The target is phosphatidylethanolamine N-methyltransferase from Parvibaculaceae, possibly one domain of it.

Target sequence: MTDIIQPAKKSSFLNFIWQFIRNPKSVGAIAPSGAVLSRKMATGLDANSRVLELGGGTGTLTRGIANAGVTGSNLTVIEMNPDFIRSLTEQFPGARIVDHSAFEIETLPAEVCDLNAVVSGLPLVNMSRDNHRAIMRGAFSRLKPGGCYRQFTYRPRCPIGPDVLEEFGLKATYEAMALRNLPPAFVYRIERT

Starting binder, a 63-residue minibinder: DEEEAMEAVVRRIADLFFAYLDSGGGDEDLYEELKSALAYAKENFDNPEVYKFIQFVEEMISN

A model of the two together, with the target as the first chain:
Amino acid sequence: MTDIIQPAKKSSFLNFIWQFIRNPKSVGAIAPSGAVLSRKMATGLDANSRVLELGGGTGTLTRGIANAGVTGSNLTVIEMNPDFIRSLTEQFPGARIVDHSAFEIETLPAEVCDLNAVVSGLPLVNMSRDNHRAIMRGAFSRLKPGGCYRQFTYRPRCPIGPDVLEEFGLKATYEAMALRNLPPAFVYRIERT
Amino acid sequence: DEEEAMEAVVRRIADLFFAYLDSGGGDEDLYEELKSALAYAKENFDNPEVYKFIQFVEEMISN
Repeated sequence: MTDIIQPAKKSSFLNFIWQFIRNPKSVGAIAPSGAVLSRKMATGLDANSRVLELGGGTGTLTRGIANAGVTGSNLTVIEMNPDFIRSLTEQFPGARIVDHSAFEIETLPAEVCDLNAVVSGLPLVNMSRDNHRAIMRGAFSRLKPGGCYRQFTYRPRCPIGPDVLEEFGLKATYEAMALRNLPPAFVYRIERT
Repeated sequence: DEEEAMEAVVRRIADLFFAYLDSGGGDEDLYEELKSALAYAKENFDNPEVYKFIQFVEEMISN
């Protein structure tokens, strides 16, 4: 015997998951135990690493990168939301926080180059294939040979399709899972073949 | 190894769950595959984070 009160709970959960999938803000706000994810996204980084972060948000991934030793001019963070930019600047005063589109990485200052890693929390699953091309083209124009692009996603598949990867001579490898996220977060490394 | 097997099953559950949601919640074949994967994970893994994920999925797909 279904009670009218109980159907509202199911509808509420479905709305939550759809907003979660579609909204980059909800990704940042819903990952309260992001320390595990941020550490996995910063794998292999150290004080000698040069890093570009795409979509700094609340600074959860940024903190993981900084904790790995990446500070000062070695850390560039792209963010377009002015409230996040202000917060990131306060949290990471030595880092380069840049109001810039991730679709126009190629127009960043020339000194943002020879990167060891690009680290992305952007919701690629909600973006067009042309946006994926722009991000891959820009990121790999600034990565040094052997550098990698790391992406987390809540879907268990690389959000960059095989056609785009092939177009740029790239491969994607599943690297890790952060189980403490709900739902779990999956980490992919993208690199030149 | 058991950790790699657990991760593979969690990834499969996530894949089925999102495919089911993308179908609008009406694909009976996806629903049955998802239920089977959830049952397998409950029977084969003793991990509190996996149980939390299973419970989350079960609540989201229950009518």

Every structure and every change in binding described here is a computational model's prediction; none of it has been observed in an experiment.

**Step 1: E49W**

The first mutation, on the starting design, is E49W, and it is predicted to be beneficial. Position 49 is on the binder's helix 3, where the glutamate packs against L179 and R180 in a target loop. The tryptophan keeps both contacts and adds N181. The likely reason is size: a broad aromatic ring can cover more of this loop than glutamate can. The pose shifts too, so the binder's V10 gains P184, while E7 loses its H-bond to Y174 and R11 its packing on P156. E49W goes into the template.

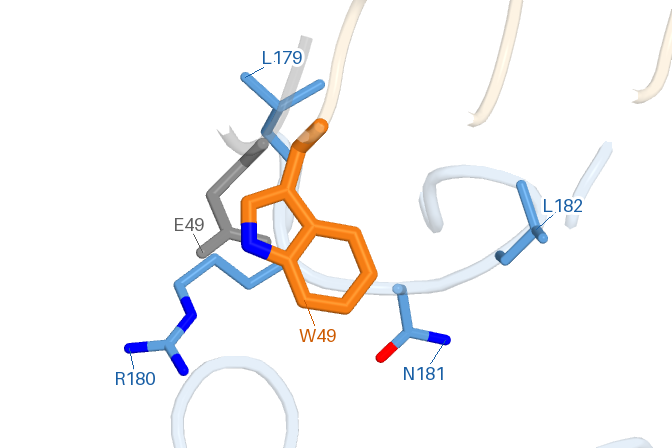
E49W on the binder, with the old side chain in gray, the new one in orange and target residues L179, R180, N181 and L182 in blue. The close-ups each come from a single predicted structure, whose polar contacts are dashed; the text follows the consensus of the predictions, so the two can differ.

**Step 2: A14I**

Next, on the template carrying W49, comes A14I. This mutation is predicted to be strongly deleterious. A14 is on the binder's helix 1, where its small side chain packs against the target's P156 and F186. With isoleucine there, the model no longer settles on a placement it trusts, so there are no new contacts to read. Isoleucine is much bulkier than alanine, and there may simply be no room for it. The template keeps A14.

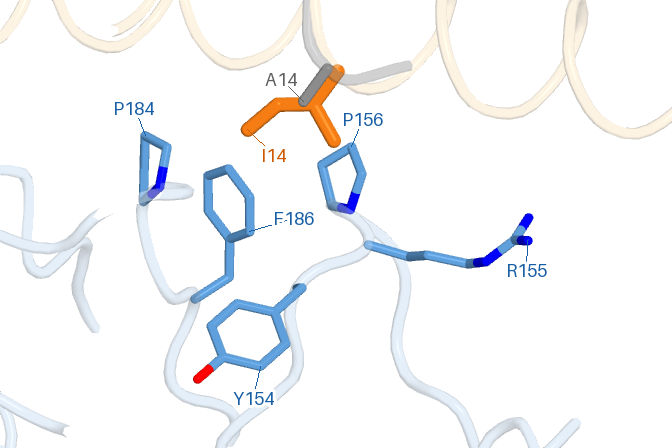
A14I laid onto the earlier design's pose, near target residues Y154, R155, P156, P184 and F186.

**Step 3: V10F + M60Y**

Two mutations arrive together here, V10F on helix 1 and M60Y on helix 3, and the pair is predicted to be strongly deleterious. In the template, the binder's V10 packs against the target's M177, L179 and P184, and M60 packs against W18. The double mutant has no reliable pose. Both new side chains are large aromatics, so crowding is a fair guess, but nothing here tells us which of the two does the damage. The template is unchanged.

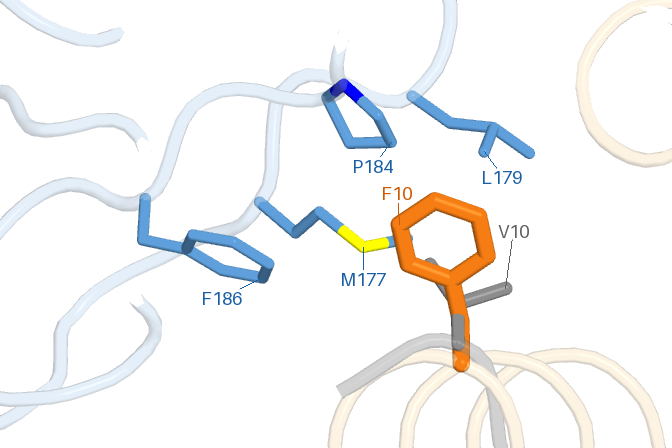
V10F laid onto the earlier design's pose, near target residues M177, L179, P184 and F186.

**Step 4: E7F + F56M**

Another pair: E7F on helix 1 and F56M on helix 3. Together they are predicted to be strongly deleterious. The binder's E7 packs against M177 on a target strand, while F56 reaches L14, I17 and L182. The model cannot place the variant with confidence, so the replacement contacts are unknown. One mutation swaps a charge for an aromatic ring and the other removes a ring; either could be at fault, or both. We stay with E7 and F56.

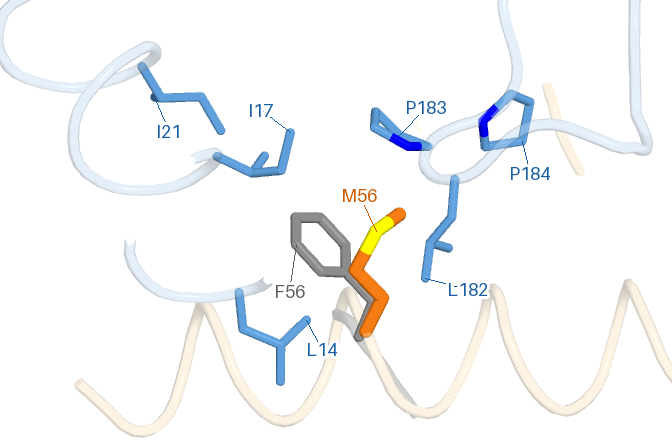
F56M laid onto the earlier design's pose, near target residues L14, I17, I21, L182, P183 and P184.

**Step 5: K52P**

K52P is a single mutation in the middle of helix 3, and the prediction is strongly deleterious. Contacts cannot account for this, because K52 has only a marginal touch on the target's L182 in the template. The binder itself offers a better clue. Proline fits poorly inside a helix, so the mutation probably disturbs the very element that carries W49, F53 and F56. No dependable pose comes back, and K52 stays.

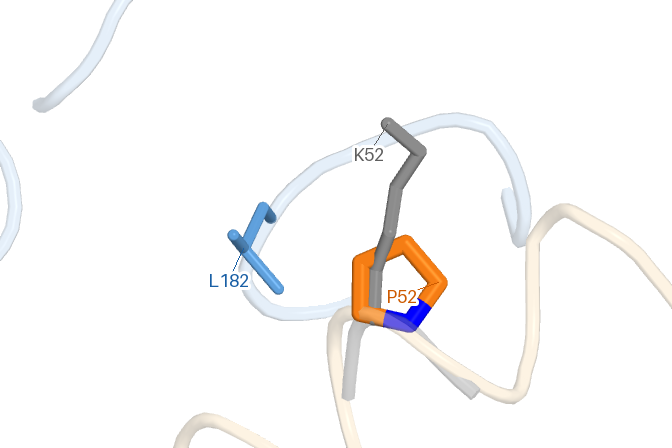
K52P laid onto the earlier design's pose, near target residue L182.

**Step 6: E7M**

Now position 7 changes alone, with E7M, which is predicted to be deleterious, though less severely than the previous mutation. This time there is a pose to inspect. Glutamate packs against the target's M177; methionine keeps that contact and adds L179. On contacts alone we might expect a gain, so the modelled interface does not explain the loss. The template keeps its glutamate.

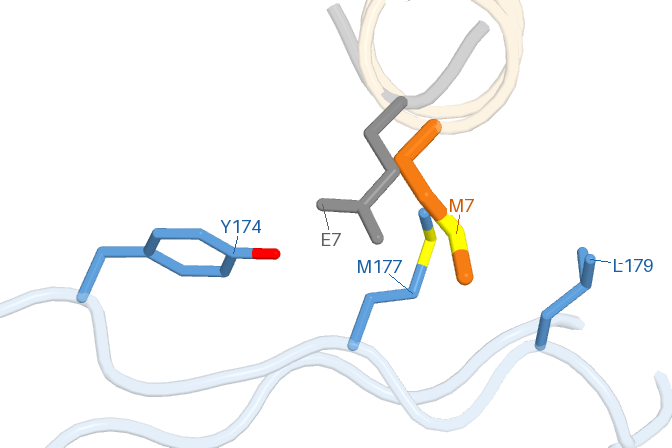
E7M on the binder, near target residues Y174, M177 and L179.

**Step 7: V10L + F53I**

V10L on helix 1 is combined with F53I on helix 3, and the combination is predicted to be strongly deleterious. V10 packs against the target's M177, L179 and P184, and F53 sits against L182, P183 and P184. Without a trustworthy pose, we cannot say what replaces those contacts. Losing the aromatic ring beside two prolines may hurt, but V10L came along with it, so the blame stays shared. Neither mutation is carried forward.

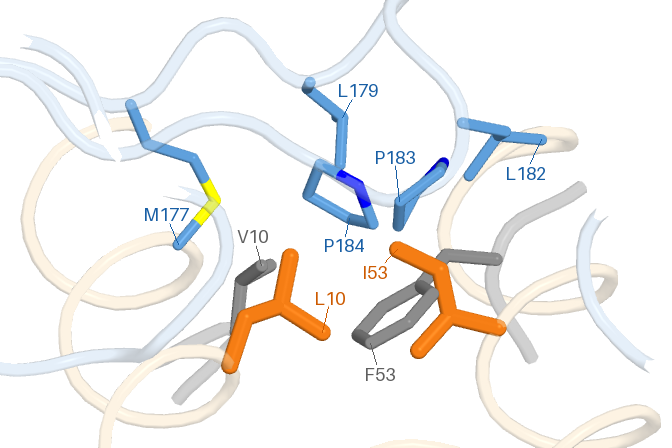
V10L and F53I on the binder, near target residues M177, L179, L182, P183 and P184.

**Step 8: V10K + D22W**

Here V10K and D22W, both on helix 1, are tried together, with a strongly deleterious prediction. V10 lies among the target's M177, L179 and P184, an apolar setting that should suit lysine's charge poorly. D22 forms a salt bridge with the target's R155, and tryptophan has no charge with which to keep it. Both are plausible reasons, but the pair cannot separate them, and the variant has no confident placement. The template stands.

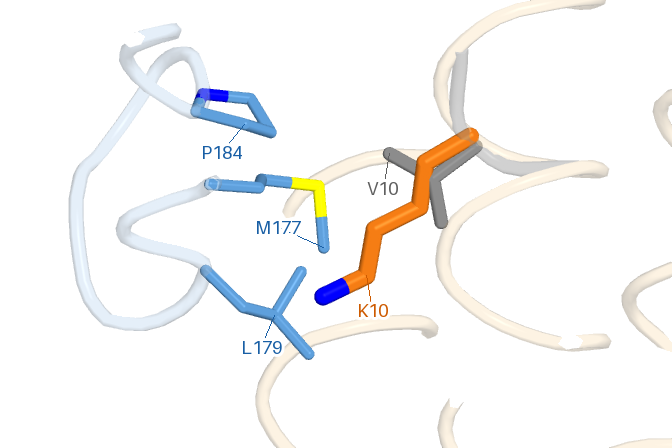
V10K laid onto the earlier design's pose, near target residues M177, L179 and P184.

**Step 9: F56N**

F56N puts a small polar side chain on helix 3, and it is predicted to be neutral. The phenylalanine's contacts with the target's L14, I17 and L182 go, and the asparagine packs against F20 instead. The pose shifts: the binder's F18 gains F16, and W49 gains A31 and L182 but gives up L179. Perhaps the new packing elsewhere offsets what position 56 loses. With no predicted gain, F56 remains in the template.

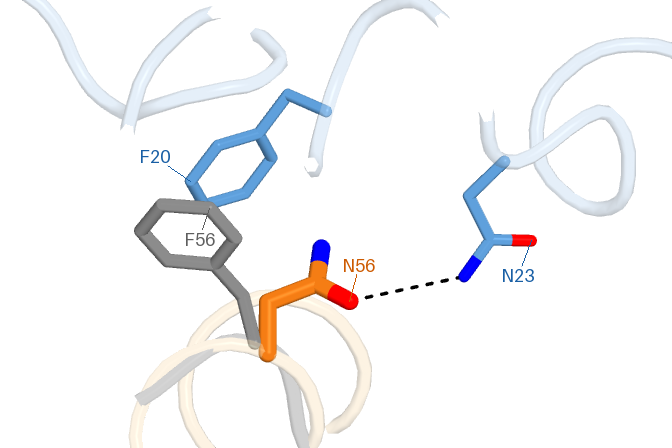
F56N, with the old binder laid onto the new pose, near target residues F20 and N23.

**Step 10: A14E**

We return to position 14, this time with A14E, and the mutation is predicted to be strongly deleterious. The alanine still packs against the target's P156 and F186, and once more the replacement leaves the model without a credible pose. Glutamate is charged and isoleucine is not, yet both fail here. What they share is being larger than alanine, so tight space is the simplest inference. A14 stays.

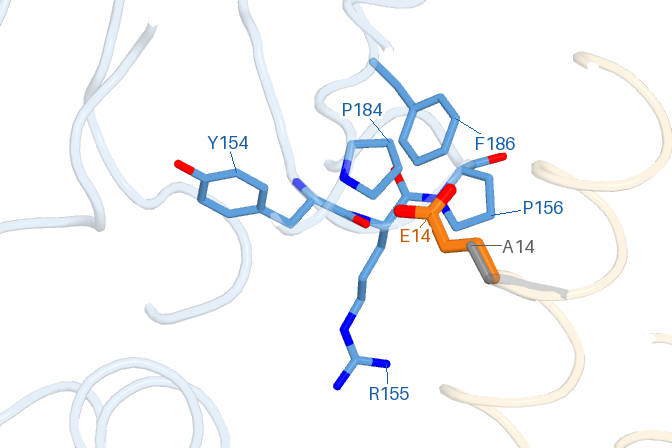
A14E laid onto the earlier design's pose, near target residues Y154, R155, P156, P184 and F186.

**Step 11: E7K + F18Y**

E7K and F18Y, both on helix 1, come as a pair, predicted to be strongly deleterious. E7 packs against the target's M177; F18 packs against I21, Y154 and R155. E7K reverses a charge, while F18Y only adds a hydroxyl to a ring. The charge reversal is the bigger chemical change, but that does not prove it is the cause, and there is no reliable pose to consult. The template keeps E7 and F18.

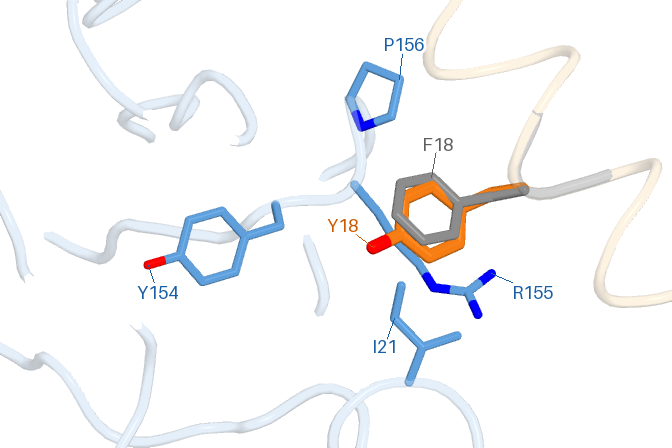
F18Y laid onto the earlier design's pose, near target residues I21, Y154, R155 and P156.

**Step 12: M6Q**

M6Q, near the start of helix 1, is predicted to be deleterious. The contact list does not change: methionine packs against the target's L179, and so does glutamine. The quality of the contact may differ, since a polar glutamine is a poorer partner for leucine than an apolar methionine. M6 is retained.

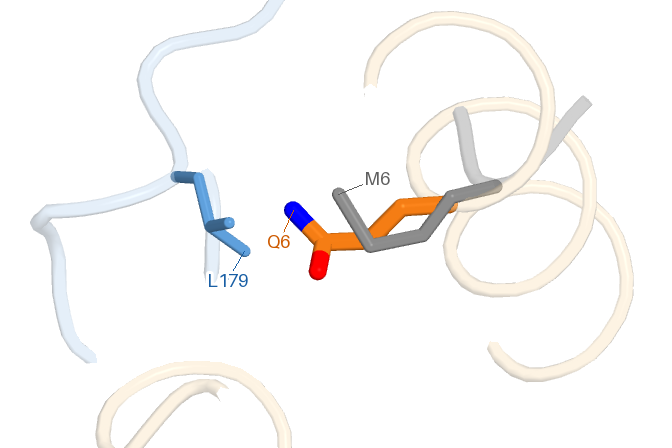
M6Q on the binder, near target residue L179.

**Step 13: F17M**

For F17M, on helix 1, the prediction is neutral. That fits the structure, because neither the phenylalanine nor the methionine keeps a lasting contact with the target. Small changes appear elsewhere. E7 regains its H-bond to the target's Y174 and F56 picks up P183, while W49 loses N181 and V50 loses L179. These may roughly cancel out. The template keeps F17.

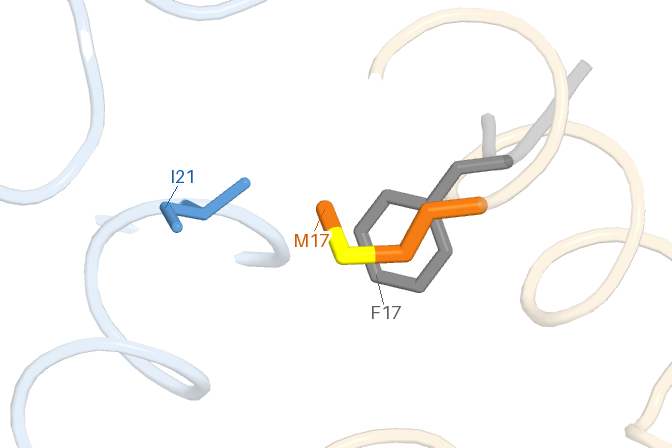
F17M on the binder, near target residue I21.

**Step 14: R11M**

R11M replaces a charged side chain on helix 1 with an apolar one, and it is predicted to be beneficial. The arginine packs against the target's Y174 and F186; the methionine holds both and adds P156. An uncharged, flexible side chain plausibly suits this aromatic and proline surface better. The pose shifts, and E7 again makes an H-bond to Y174. M11 joins W49 in the template.

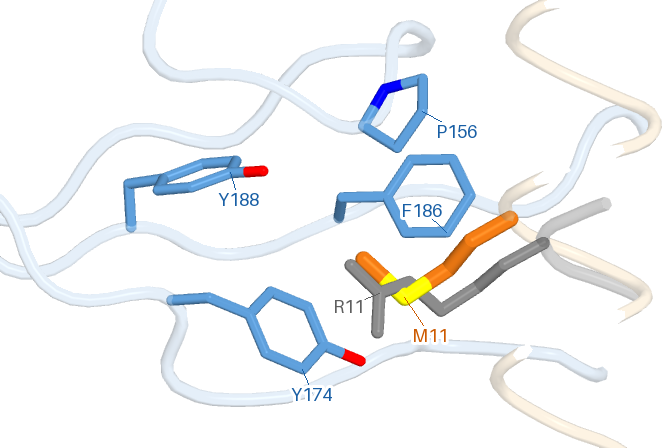
R11M on the binder, near target residues P156, Y174, F186 and Y188.

**Step 15: D15Y**

On the updated template we try D15Y, which is predicted to be deleterious. On helix 1, D15 packs against the target's P156 and forms a salt bridge with R157. The tyrosine has only a weak touch on P156, and without a negative charge it cannot keep the salt bridge, a likely part of the cost. As the pose shifts, F18 gains P156, but E7 loses its H-bond to Y174 and F56 loses L182. D15 stays.

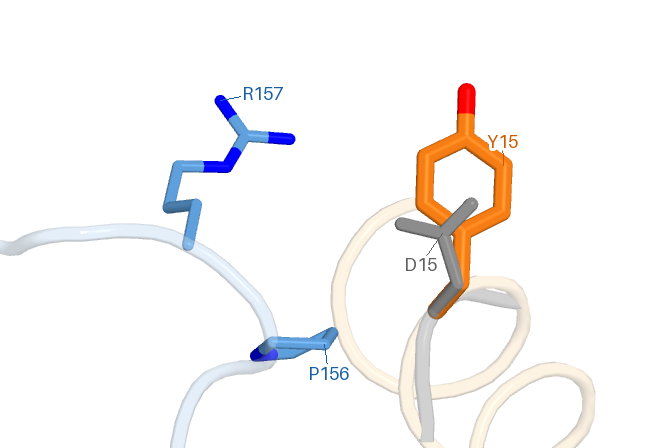
D15Y, with the old binder laid onto the new pose, near target residues P156 and R157.

**Step 16: F53Y + F56R**

Two neighbors on helix 3 change at once, F53Y and F56R, and the pair is predicted to be beneficial. Y53 keeps the packing of F53 on the target's P183 and P184. R56 holds on to F20, trades L182 for N23 and forms an H-bond to S26. Arginine's polarity plausibly suits N23 and S26, though the pair does not isolate its effect. The pose shifts: F17 and F18 gain F16, and W49 swaps L179 for I30. E7's H-bond to Y174 and D15's salt bridge with R157 are lost. Both mutations enter the template.

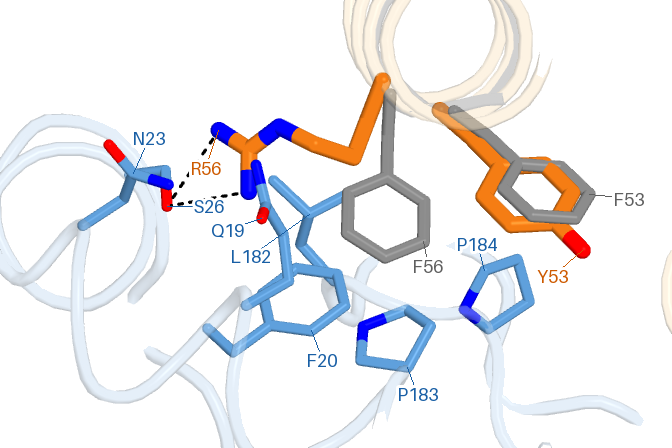
F53Y and F56R, with the old binder laid onto the new pose, near target residues Q19, F20, N23, S26, L182, P183 and P184.

**Step 17: K52Q**

Position 52 comes back with K52Q, and this mutation is predicted to be beneficial. In the current template, K52 packs against the target's S26, I30 and L182. Q52 keeps L182, picks up V27 and makes an H-bond to the backbone of K25. A neutral glutamine should sit more comfortably near K25 than a lysine of like charge. E7 also gains packing on L179. Q52 is carried forward.

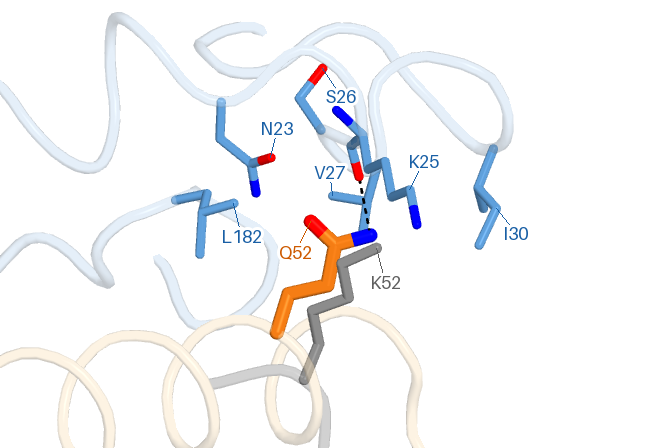
K52Q on the binder, near target residues N23, K25, S26, V27, I30 and L182.

**What this target wants from a binder**

The best design overall carries R11M, E49W, K52Q, F53Y and F56R, and its predicted binding is far better than the starting design's.

Final binder sequence: DEEEAMEAVVMRIADLFFAYLDSGGGDEDLYEELKSALAYAKENFDNPWVYQYIQRVEEMISN

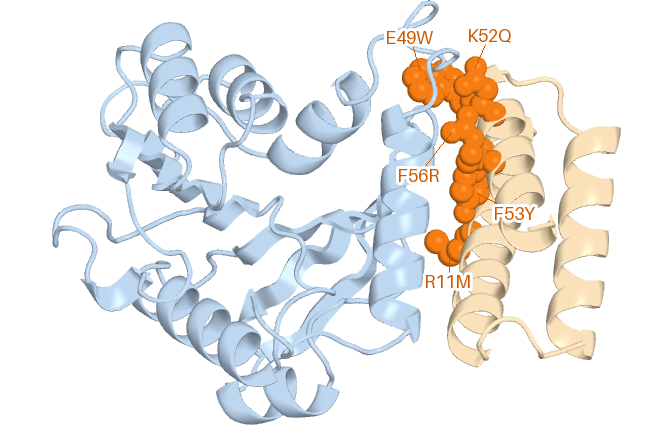
The whole final complex, with the target in pale blue, the binder in pale orange and the side chains that differ from the start as orange spheres.

On helix 1, the predictions favor apolar side chains at 6, 10 and 11, facing the target's M177, L179, P184, Y174 and F186. Methionine beats glutamine at 6 and arginine at 11. Valine is the safe choice at 10, although its replacements were only tested in pairs. Position 14 should stay alanine, since both larger side chains failed. Glutamate is favored at 7: methionine alone was worse, for reasons the contacts do not show. Aspartate is preferred to tyrosine at 15, even though its salt bridge is absent from the final model. D22 keeps a salt bridge with R155, but its one replacement was tested only in a pair.

On helix 3, a large aromatic is favored at 49, where W49 now spans V27, A31, R180, N181 and L182. Position 52 favors glutamine over lysine, and proline should be avoided there. Tyrosine at 53, against F16, F20, P183 and P184, and arginine at 56, with H-bonds to N23 and the backbone of Q19, work well together; how much each contributes is unresolved.

In short, the predictions favor apolar packing on the strands and the 179–184 loop, a small residue where helix 1 meets P156 and F186, and polar side chains near the loop that follows F20.